# A nanobody against a Kosmotoga DUF721 protein

The nanobody covers a largely helical surface of a DUF721 domain-containing protein from Kosmotoga. Leucine, isoleucine and phenylalanine side chains form a hydrophobic patch there, with polar residues and a short strand at its edge.

Target sequence: MKWNHQSLDKIFESLSGSNPFFKKLKVLLLQNNWEKIVGTPNAMHTQIENFFDGKLFVSADDGVWLNELRMREKEILKRIHEELHGDFVRKIIFIPKKSK

Starting nanobody: QVQLQESGGGLVQAGGSLRLSCAASGGTFSTLFMAWFRQAPGKAREFAAGISSSGSDTDYEDSVKGRFTISRDNAKNTMYLQMNSLKPEDTAVYYCAAIELRRDSSGRITSLTYYWGKGTQVTVSS

The predicted pose of the binder on its target:
């Protein structure tokens, strides 16, 4: 059997829309488009950490950036739903970033 | 370079059980999302079960829910698939897969890298 990148992409594509395991991976890859979703200043100081049970966990350098995202949560969720073509993310949980 | 080796396949009567193992070498096993896929004769490869790097999240294709259990032992760098109540339609080559979340120096997720095993045959006789 021959395995190549196209075969993997096709399998992943066909499953990611309906399979919760691949939905988690798709949601975590939102990090690649995070600047588009939250804007440049927020993207520089925040990052996606995890996703489970419909909750997207986002960390920030300090509380100022978390407050900015909290105020815009509905807007950010709408953009996430547009990016994912689905409502997999129902809530954003804001946490402090662990120190280096 | 993650390398995966499946074992535990074989011939079993319908209603029986098998336990598949997938041993990983190279890389860091505890950071890999792991999955089992299967390919029946004349069919496309399909997802069967998946498990997150910590083991806290699992998922199953509908036709195997309640019969198959995926697990992992990060100390042994091994993933398992316990297959109970086997049916002839479970006959397939079972492939272990590993999915590595690539991160940059700041910890941001940037891409996925995929690794596949060579497969192990499971045959369920009626």
């Amino acid at each position: 059997m021959k395995w190549n990148h196209q075969s993997l992409d096709k399998i992943f594509e066909s499953l990611s829309g309906s399979n919760p395991f691949f939905k988690k991976l798709k949601v975590l890859l939102l990090q690649n488009n995070w600047e588009k979703i939250v804007g440049t200043p927020n993207a520089m100081h925040t990052q996606i950490e995890n996703f489970f049970d419909g909750k997207l966990f986002v960390s920030a350098d300090d509380g100022v950036w978390l407050n900015e995202l909290r105020m815009r949560e509905k807007e950010i969720l709408k953009r996430i739903h547009e990016e994912l073509h689905g409502d997999f993310v129902r809530k954003i949980i804001f946490i402090p970033k662990k120190s280096k | 370079q993650v390398q995966l080796q499946e074992s535990g396949g074989g011939l079993v009567q319908a209603g029986g059980s098998l336990r598949l193992s997938c041993a990983a070498s190279g890389g860091t096993f505890s950071t890999l999302f792991m999955a089992w896929f299967r390919q029946a004769p004349g069919k496309a490869r399909e997802f069967a079960a998946g498990i997150s790097s910590s083991g806290s999240d699992t998922d199953y294709e509908d036709s195997v829910k309640g019969r198959f259990t995926i697990s992992r032992d990060n100390a042994k760098n091994t993933m398992y698939l316990q297959m109970n109540s086997l049916k002839p339609e479970d006959t397939a080559v079972y492939y272990c897969a590993a999915i590595e979340l690539r991160r940059d120096s700041s910890g941001r997720i940037t891409s996925l890298t995929y690794y596949w095993g060579k497969g192990t045959q499971v045959t369920v006789s009626s």

No experimental measurements enter this account: both structures and binding effects are computational predictions. Numbering is sequential along each chain rather than by an antibody scheme.

At the start, the binder's framework residues F37 and F47 and CDR1 residue F33 cover target I11, L15, F21, F22 and L25. CDR2 residue D57 forms a salt bridge with target K24, while CDR3 stretches from target L8 to Q47. All replacements are in the binder. Each mutant is made from and compared with the current lead, initially the starting nanobody.

## G107T, L112V, Y114V

Predicted affinity decreases sharply with these CDR3 replacements, and the starting design remains the lead. In it, L112 rests on target F12 and L29, Y114 lies against target L8, and G107 grazes target Q47. Shorter valines may fail to reach the hydrophobic surface, but the mutant cannot be placed reliably enough to tell.

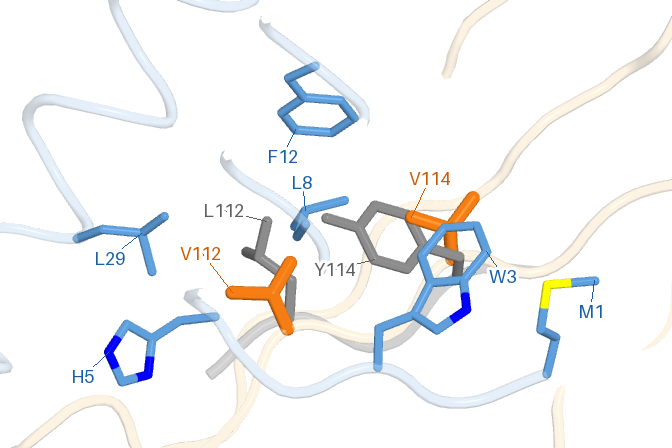
L112V and Y114V near target L8, F12 and L29, with old side chains gray, new ones orange and target residues blue. In every panel, a dashed line is a polar contact in that particular model; the text counts only contacts that most of the models share.

## F33Y, I99F

Pairing F33Y in CDR1 with I99F in CDR3 increases predicted affinity, and both are carried forward. Y33 keeps target F21 but lacks F33's contacts with K24 and L25 in this model. Position 99 moves from target L25 to F22, and binder I109 picks up target Q31. An extra aromatic ring plausibly suits this phenylalanine-rich patch, though neither replacement is tested alone.

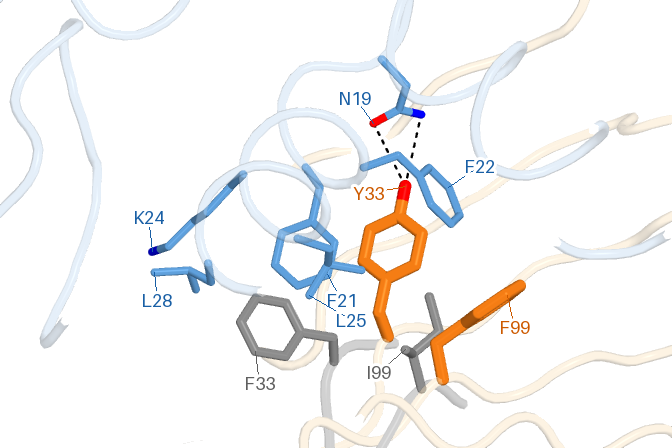
F33Y and I99F beside target F21, F22, K24 and L25.

## I109Y, L112Y, Y114M

This CDR3 mutant shows a large decrease in predicted affinity and is set aside. The current lead fits I109 against target L28 and Q31, L112 against F12 and L29, and Y114 against L8. Two new tyrosines could crowd these helices, although no trustworthy binding orientation emerges to confirm it.

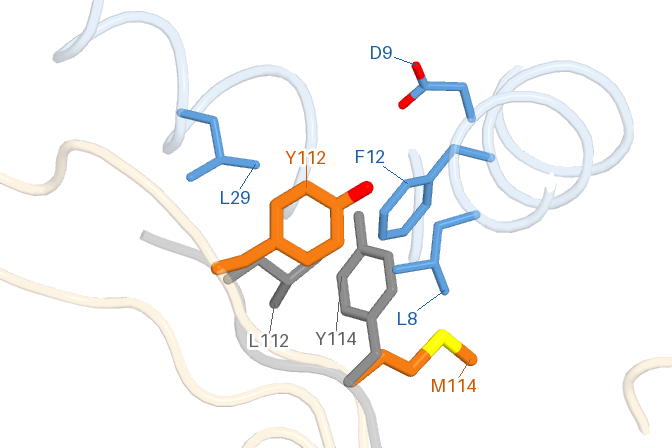
L112Y and Y114M with target L8, D9, F12 and L29.

## D59K, R108W

With D59K in CDR2 and R108W in CDR3, predicted affinity decreases steeply, so the lead stands. D59 hydrogen-bonds to target N19, whereas K59 lies against P20 and F21. W108 touches target Q31 and A43 but gives up the arginine's contact with Q47 and its hydrogen bonds to the A43 and T46 backbone. Tryptophan cannot reproduce arginine's array of donors, which may explain part of the loss.

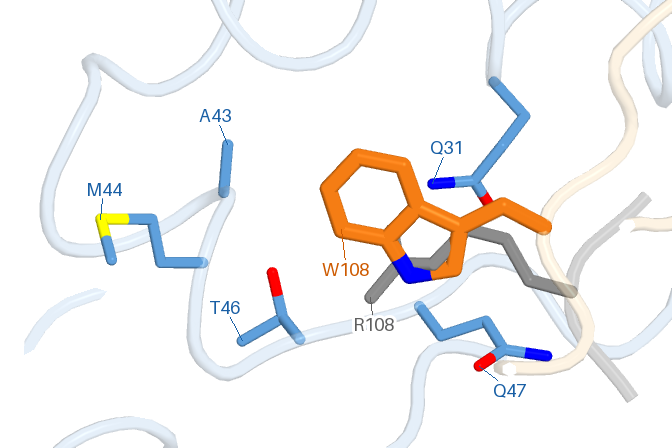
R108W among target Q31, A43, T46 and Q47.

## D59S, S106T

Predicted affinity is essentially unchanged, and neither replacement is kept. S59 only brushes target N19 and F21, losing the hydrogen bond to N19. In CDR3, T106 loses the backbone hydrogen bond that S106 makes to target Q47. Binder R108 gains one to the target M44 backbone, which may compensate.

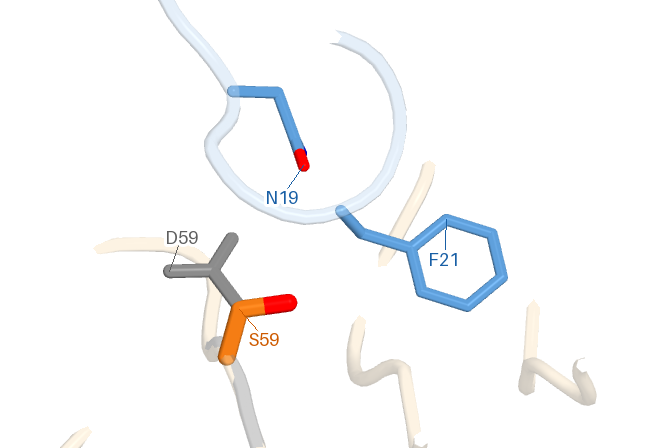
D59S near target N19 and F21, with the old binder superimposed on the new pose.

## S52N, L101S

Combining S52N in CDR2 with L101S in CDR3 greatly decreases predicted affinity, leaving the lead in place. S52 has no consistent target contact, while L101 sits on target L25 and L29. Swapping leucine for a small polar residue probably removes useful hydrophobic burial, but the mutant's placement is too uncertain to show this.

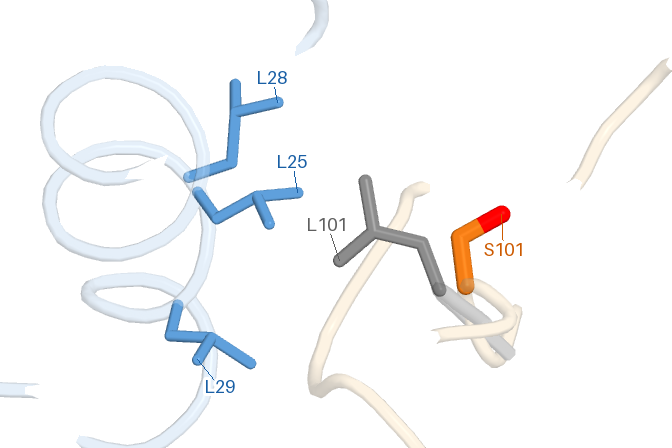
L101S by target L25, L28 and L29, with the mutant superimposed on the earlier design's pose.

## Y33G, S52L, Y114F

A large decrease in predicted affinity rules this mutant out. G33 loses the tyrosine's contact with target F21, although L52 now reaches that ring. F114 shifts from target L8 to F12, and binder F99 comes away from target F22. The leucine may be a poor substitute for the lost aromatic packing, but the three effects cannot be separated.

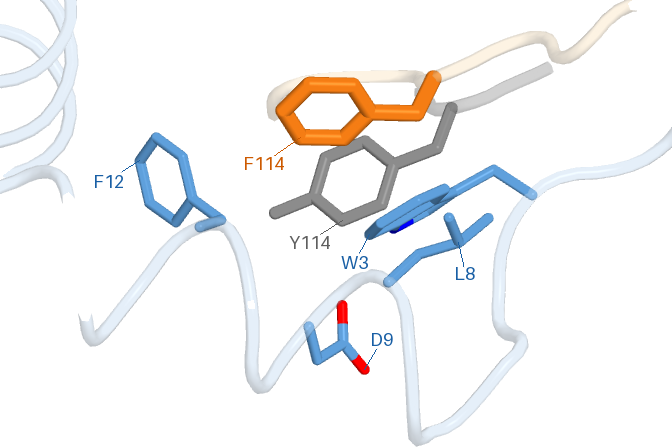
Y114F with target W3, L8, D9 and F12.

## F99Y, G107L, Y114H

These CDR3 replacements leave predicted affinity about level and are not adopted. Y99 keeps target F22 and adds F21 and L25, H114 still meets target L8, and L107, like the glycine, hardly reaches target Q47. More polar rings appear tolerable at 99 and 114 in this combination, though the wider contact brings no net gain.

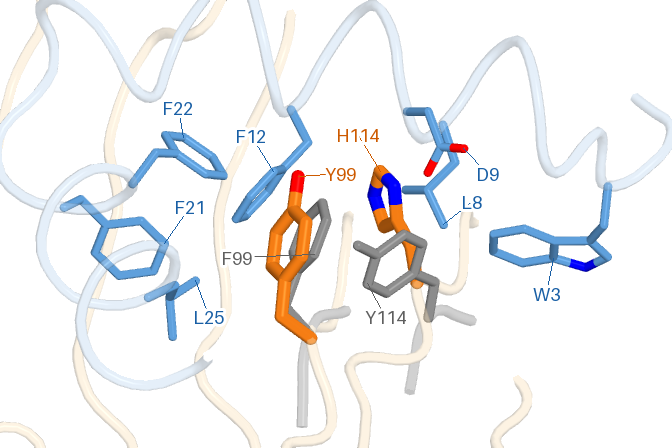
F99Y and Y114H near target L8, F21, F22 and L25.

## T110Q, S111A

Predicted affinity decreases for this CDR3 pair, so the current lead is retained. Position 110 skims target N32 before and after. S111 lightly touches target L29 and N32, and A111 only L29. Such marginal contacts do not explain the outcome.

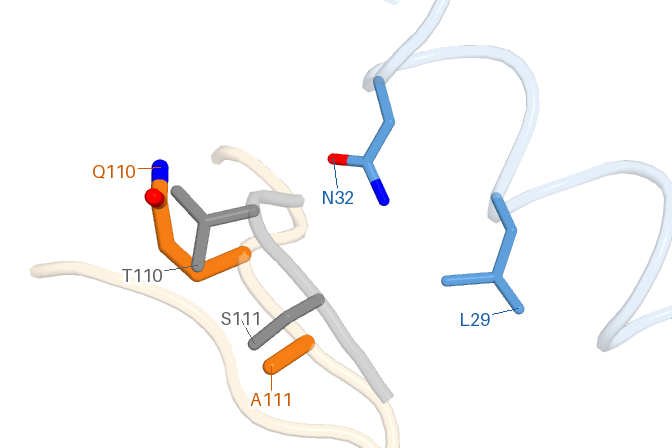
T110Q and S111A next to target L29 and N32.

## R108Q, Y114V

The mutant is dropped after a major decrease in predicted affinity. Glutamine is shorter than R108 and uncharged, so it may not sustain the bonds to the target A43 and T46 backbone. Valine offers target L8 less surface than Y114 does. Both ideas remain conjecture, since the complex is not modelled with confidence.

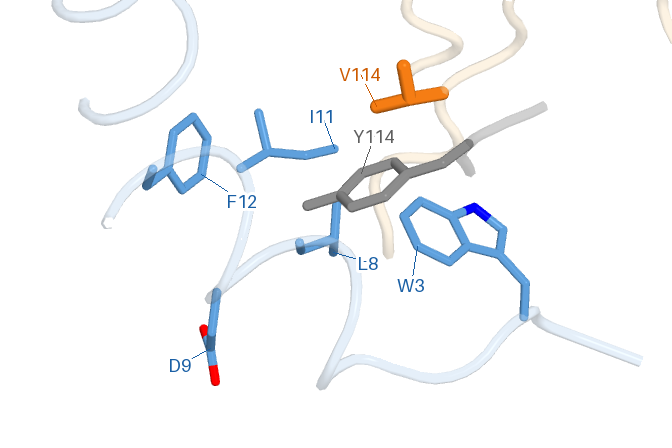
Y114V with target L8, D9, I11 and F12.

## F99I, Y114V

Restoring I99 alongside Y114V decreases predicted affinity substantially, and the lead does not change. I99 contacts target F21 and L25 in place of F22. V114 still touches target L8, but binder L101 loses target L25. Shrinking both aromatic residues may loosen the fit of CDR3 as a whole.

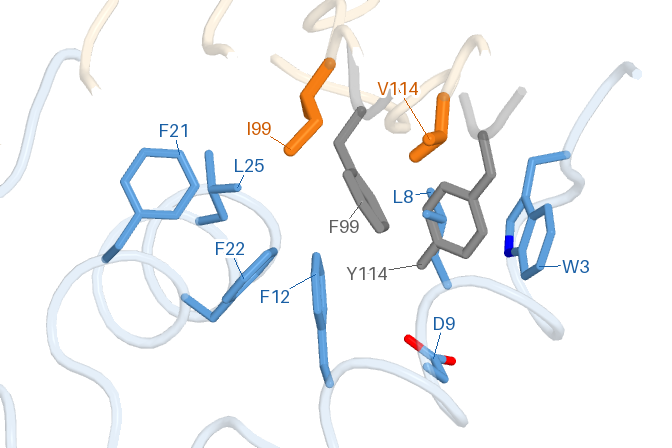
F99I and Y114V near target L8, F21, F22 and L25.

## Y33D, I109T, S111D

Here predicted affinity decreases markedly, and all three replacements are discarded. In the lead, Y33 covers target F21, I109 meets L28 and Q31, and S111 lies at the fringe of L29 and N32. Charged and polar groups are costly to bury against hydrophobic residues. That is a plausible cause, though the mutant yields no dependable binding geometry.

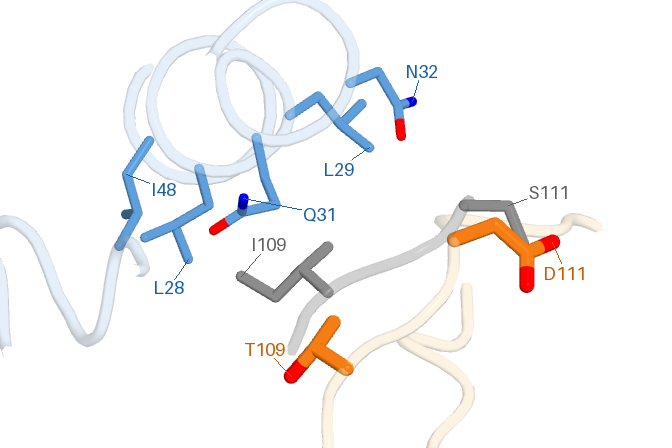
I109T and S111D by target L28, L29, Q31 and N32, with the mutant superimposed on the earlier design's pose.

## D59T, S105N, S111G

Predicted affinity increases, making this mutant the current lead. T59 trades the hydrogen bond to target N19 for packing on P20 and F21 and a hydrogen bond to the F21 backbone. Threonine offers both a methyl and a hydroxyl, which may suit this partly hydrophobic edge. In CDR3, position 105 remains without stable contact and 111 still just grazes target L29 and N32. The contacts point toward T59, without isolating it.

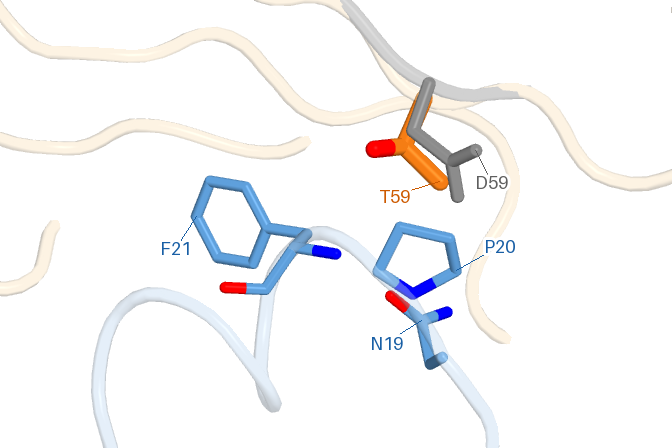
D59T beside target N19, P20 and F21, with the old binder superimposed on the new pose.

## L101P, R108M, Y114V

These CDR3 replacements bring a steep decrease in predicted affinity and are not kept. P101 loses target L25, and V114 retains target L8 but not D9. M108 keeps target Q31 while losing Q47 and the bonds to the A43 and T46 backbone. Binder S106 also loses its bond to target Q47. Removing the arginine's charge from near target K97 is apparently too little to offset these losses.

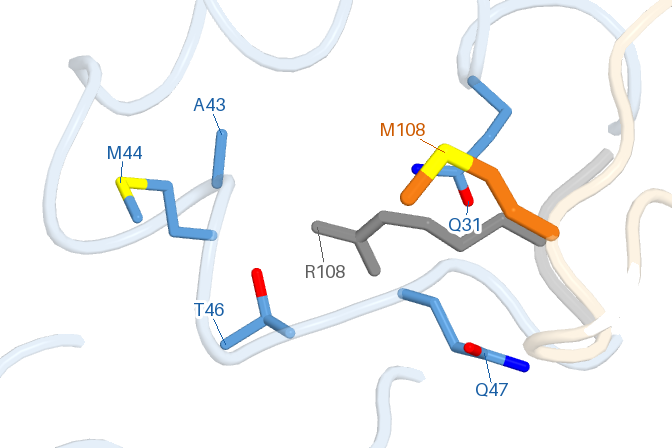
R108M among target Q31, A43, T46 and Q47.

## M34I, Y114L

M34I in CDR1 together with Y114L increases predicted affinity, and the pair joins the lead. Position 34 has only a glancing contact with target F21 either way. L114 keeps target L8 and releases D9. Nearby, binder F99 gains target I11 as binder W116 loses it, and binder L112 gains target L25. Leucine, longer than valine and slimmer than tyrosine, may help CDR3 settle, though I34 could also contribute.

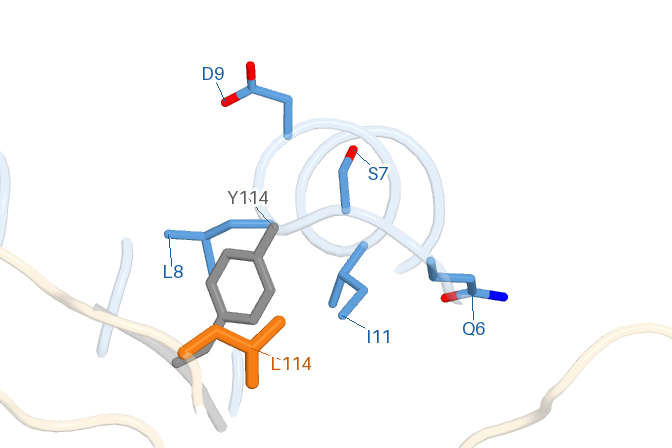
Y114L with target Q6, L8, D9 and I11.

## F99P, G111E

Predicted affinity decreases with these CDR3 replacements, so the lead holds. F99 spans target L8, I11, F21, F22 and L25, whereas P99 reaches only F21 and L25. Position 111 moves from the edge of target L29 to K2 as the binder shifts. Binder Y33 loses target K24 and L25 but bonds to N19, and binder F37 and F47 gain target L15. These new contacts seemingly cannot replace the central ring.

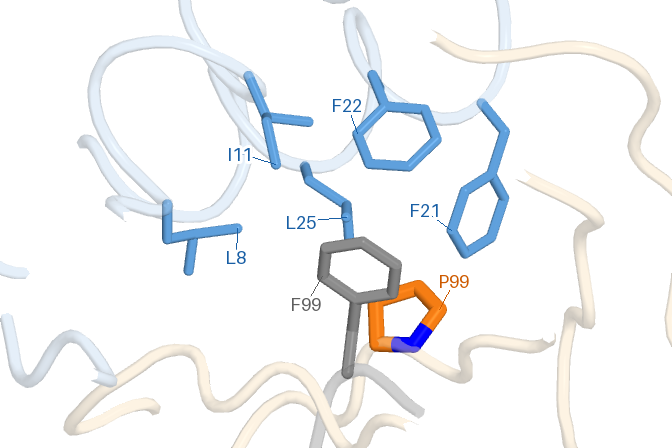
F99P against target L8, I11, F21, F22 and L25.

## The resulting design

The best design overall carries F33Y, M34I, D59T, I99F, S105N, S111G and Y114L. Its interface is confidently modelled, and its predicted affinity is far higher than at the start.

Final nanobody: QVQLQESGGGLVQAGGSLRLSCAASGGTFSTLYIAWFRQAPGKAREFAAGISSSGSDTTYEDSVKGRFTISRDNAKNTMYLQMNSLKPEDTAVYYCAAFELRRDNSGRITGLTLYWGKGTQVTVSS

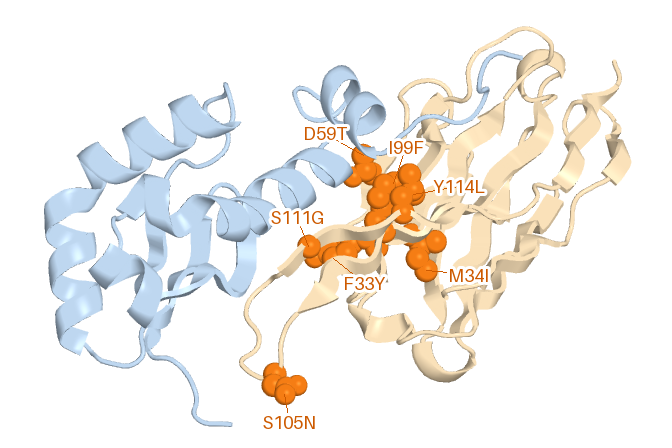
The final complex, with the target pale blue, the binder pale orange and side chains that differ from the start as orange spheres.

## What this target wants from a binder

The predictions favor aromatic cover of the hydrophobic patch around target I11, F21, F22 and L25, supplied by binder Y33, F99 and framework F37 and F47. They also favor substantial aliphatic side chains along CDR3: L101 near target L25, I109 on L28, L112 on F12 and L29, and L114 on L8.

At the rim, the favored design keeps binder D57 paired with target K24, T59 bonded to the target F21 backbone, and S106 and R108 by target Q47.

The predictions disfavor mutants that put glycine or aspartate at binder position 33, put serine or proline at 101, shrink F99, or replace I109, L112 or R108. Every mutant containing V114 also shows a large predicted decrease. Because replacements always come in groups, these preferences are inferences from combinations.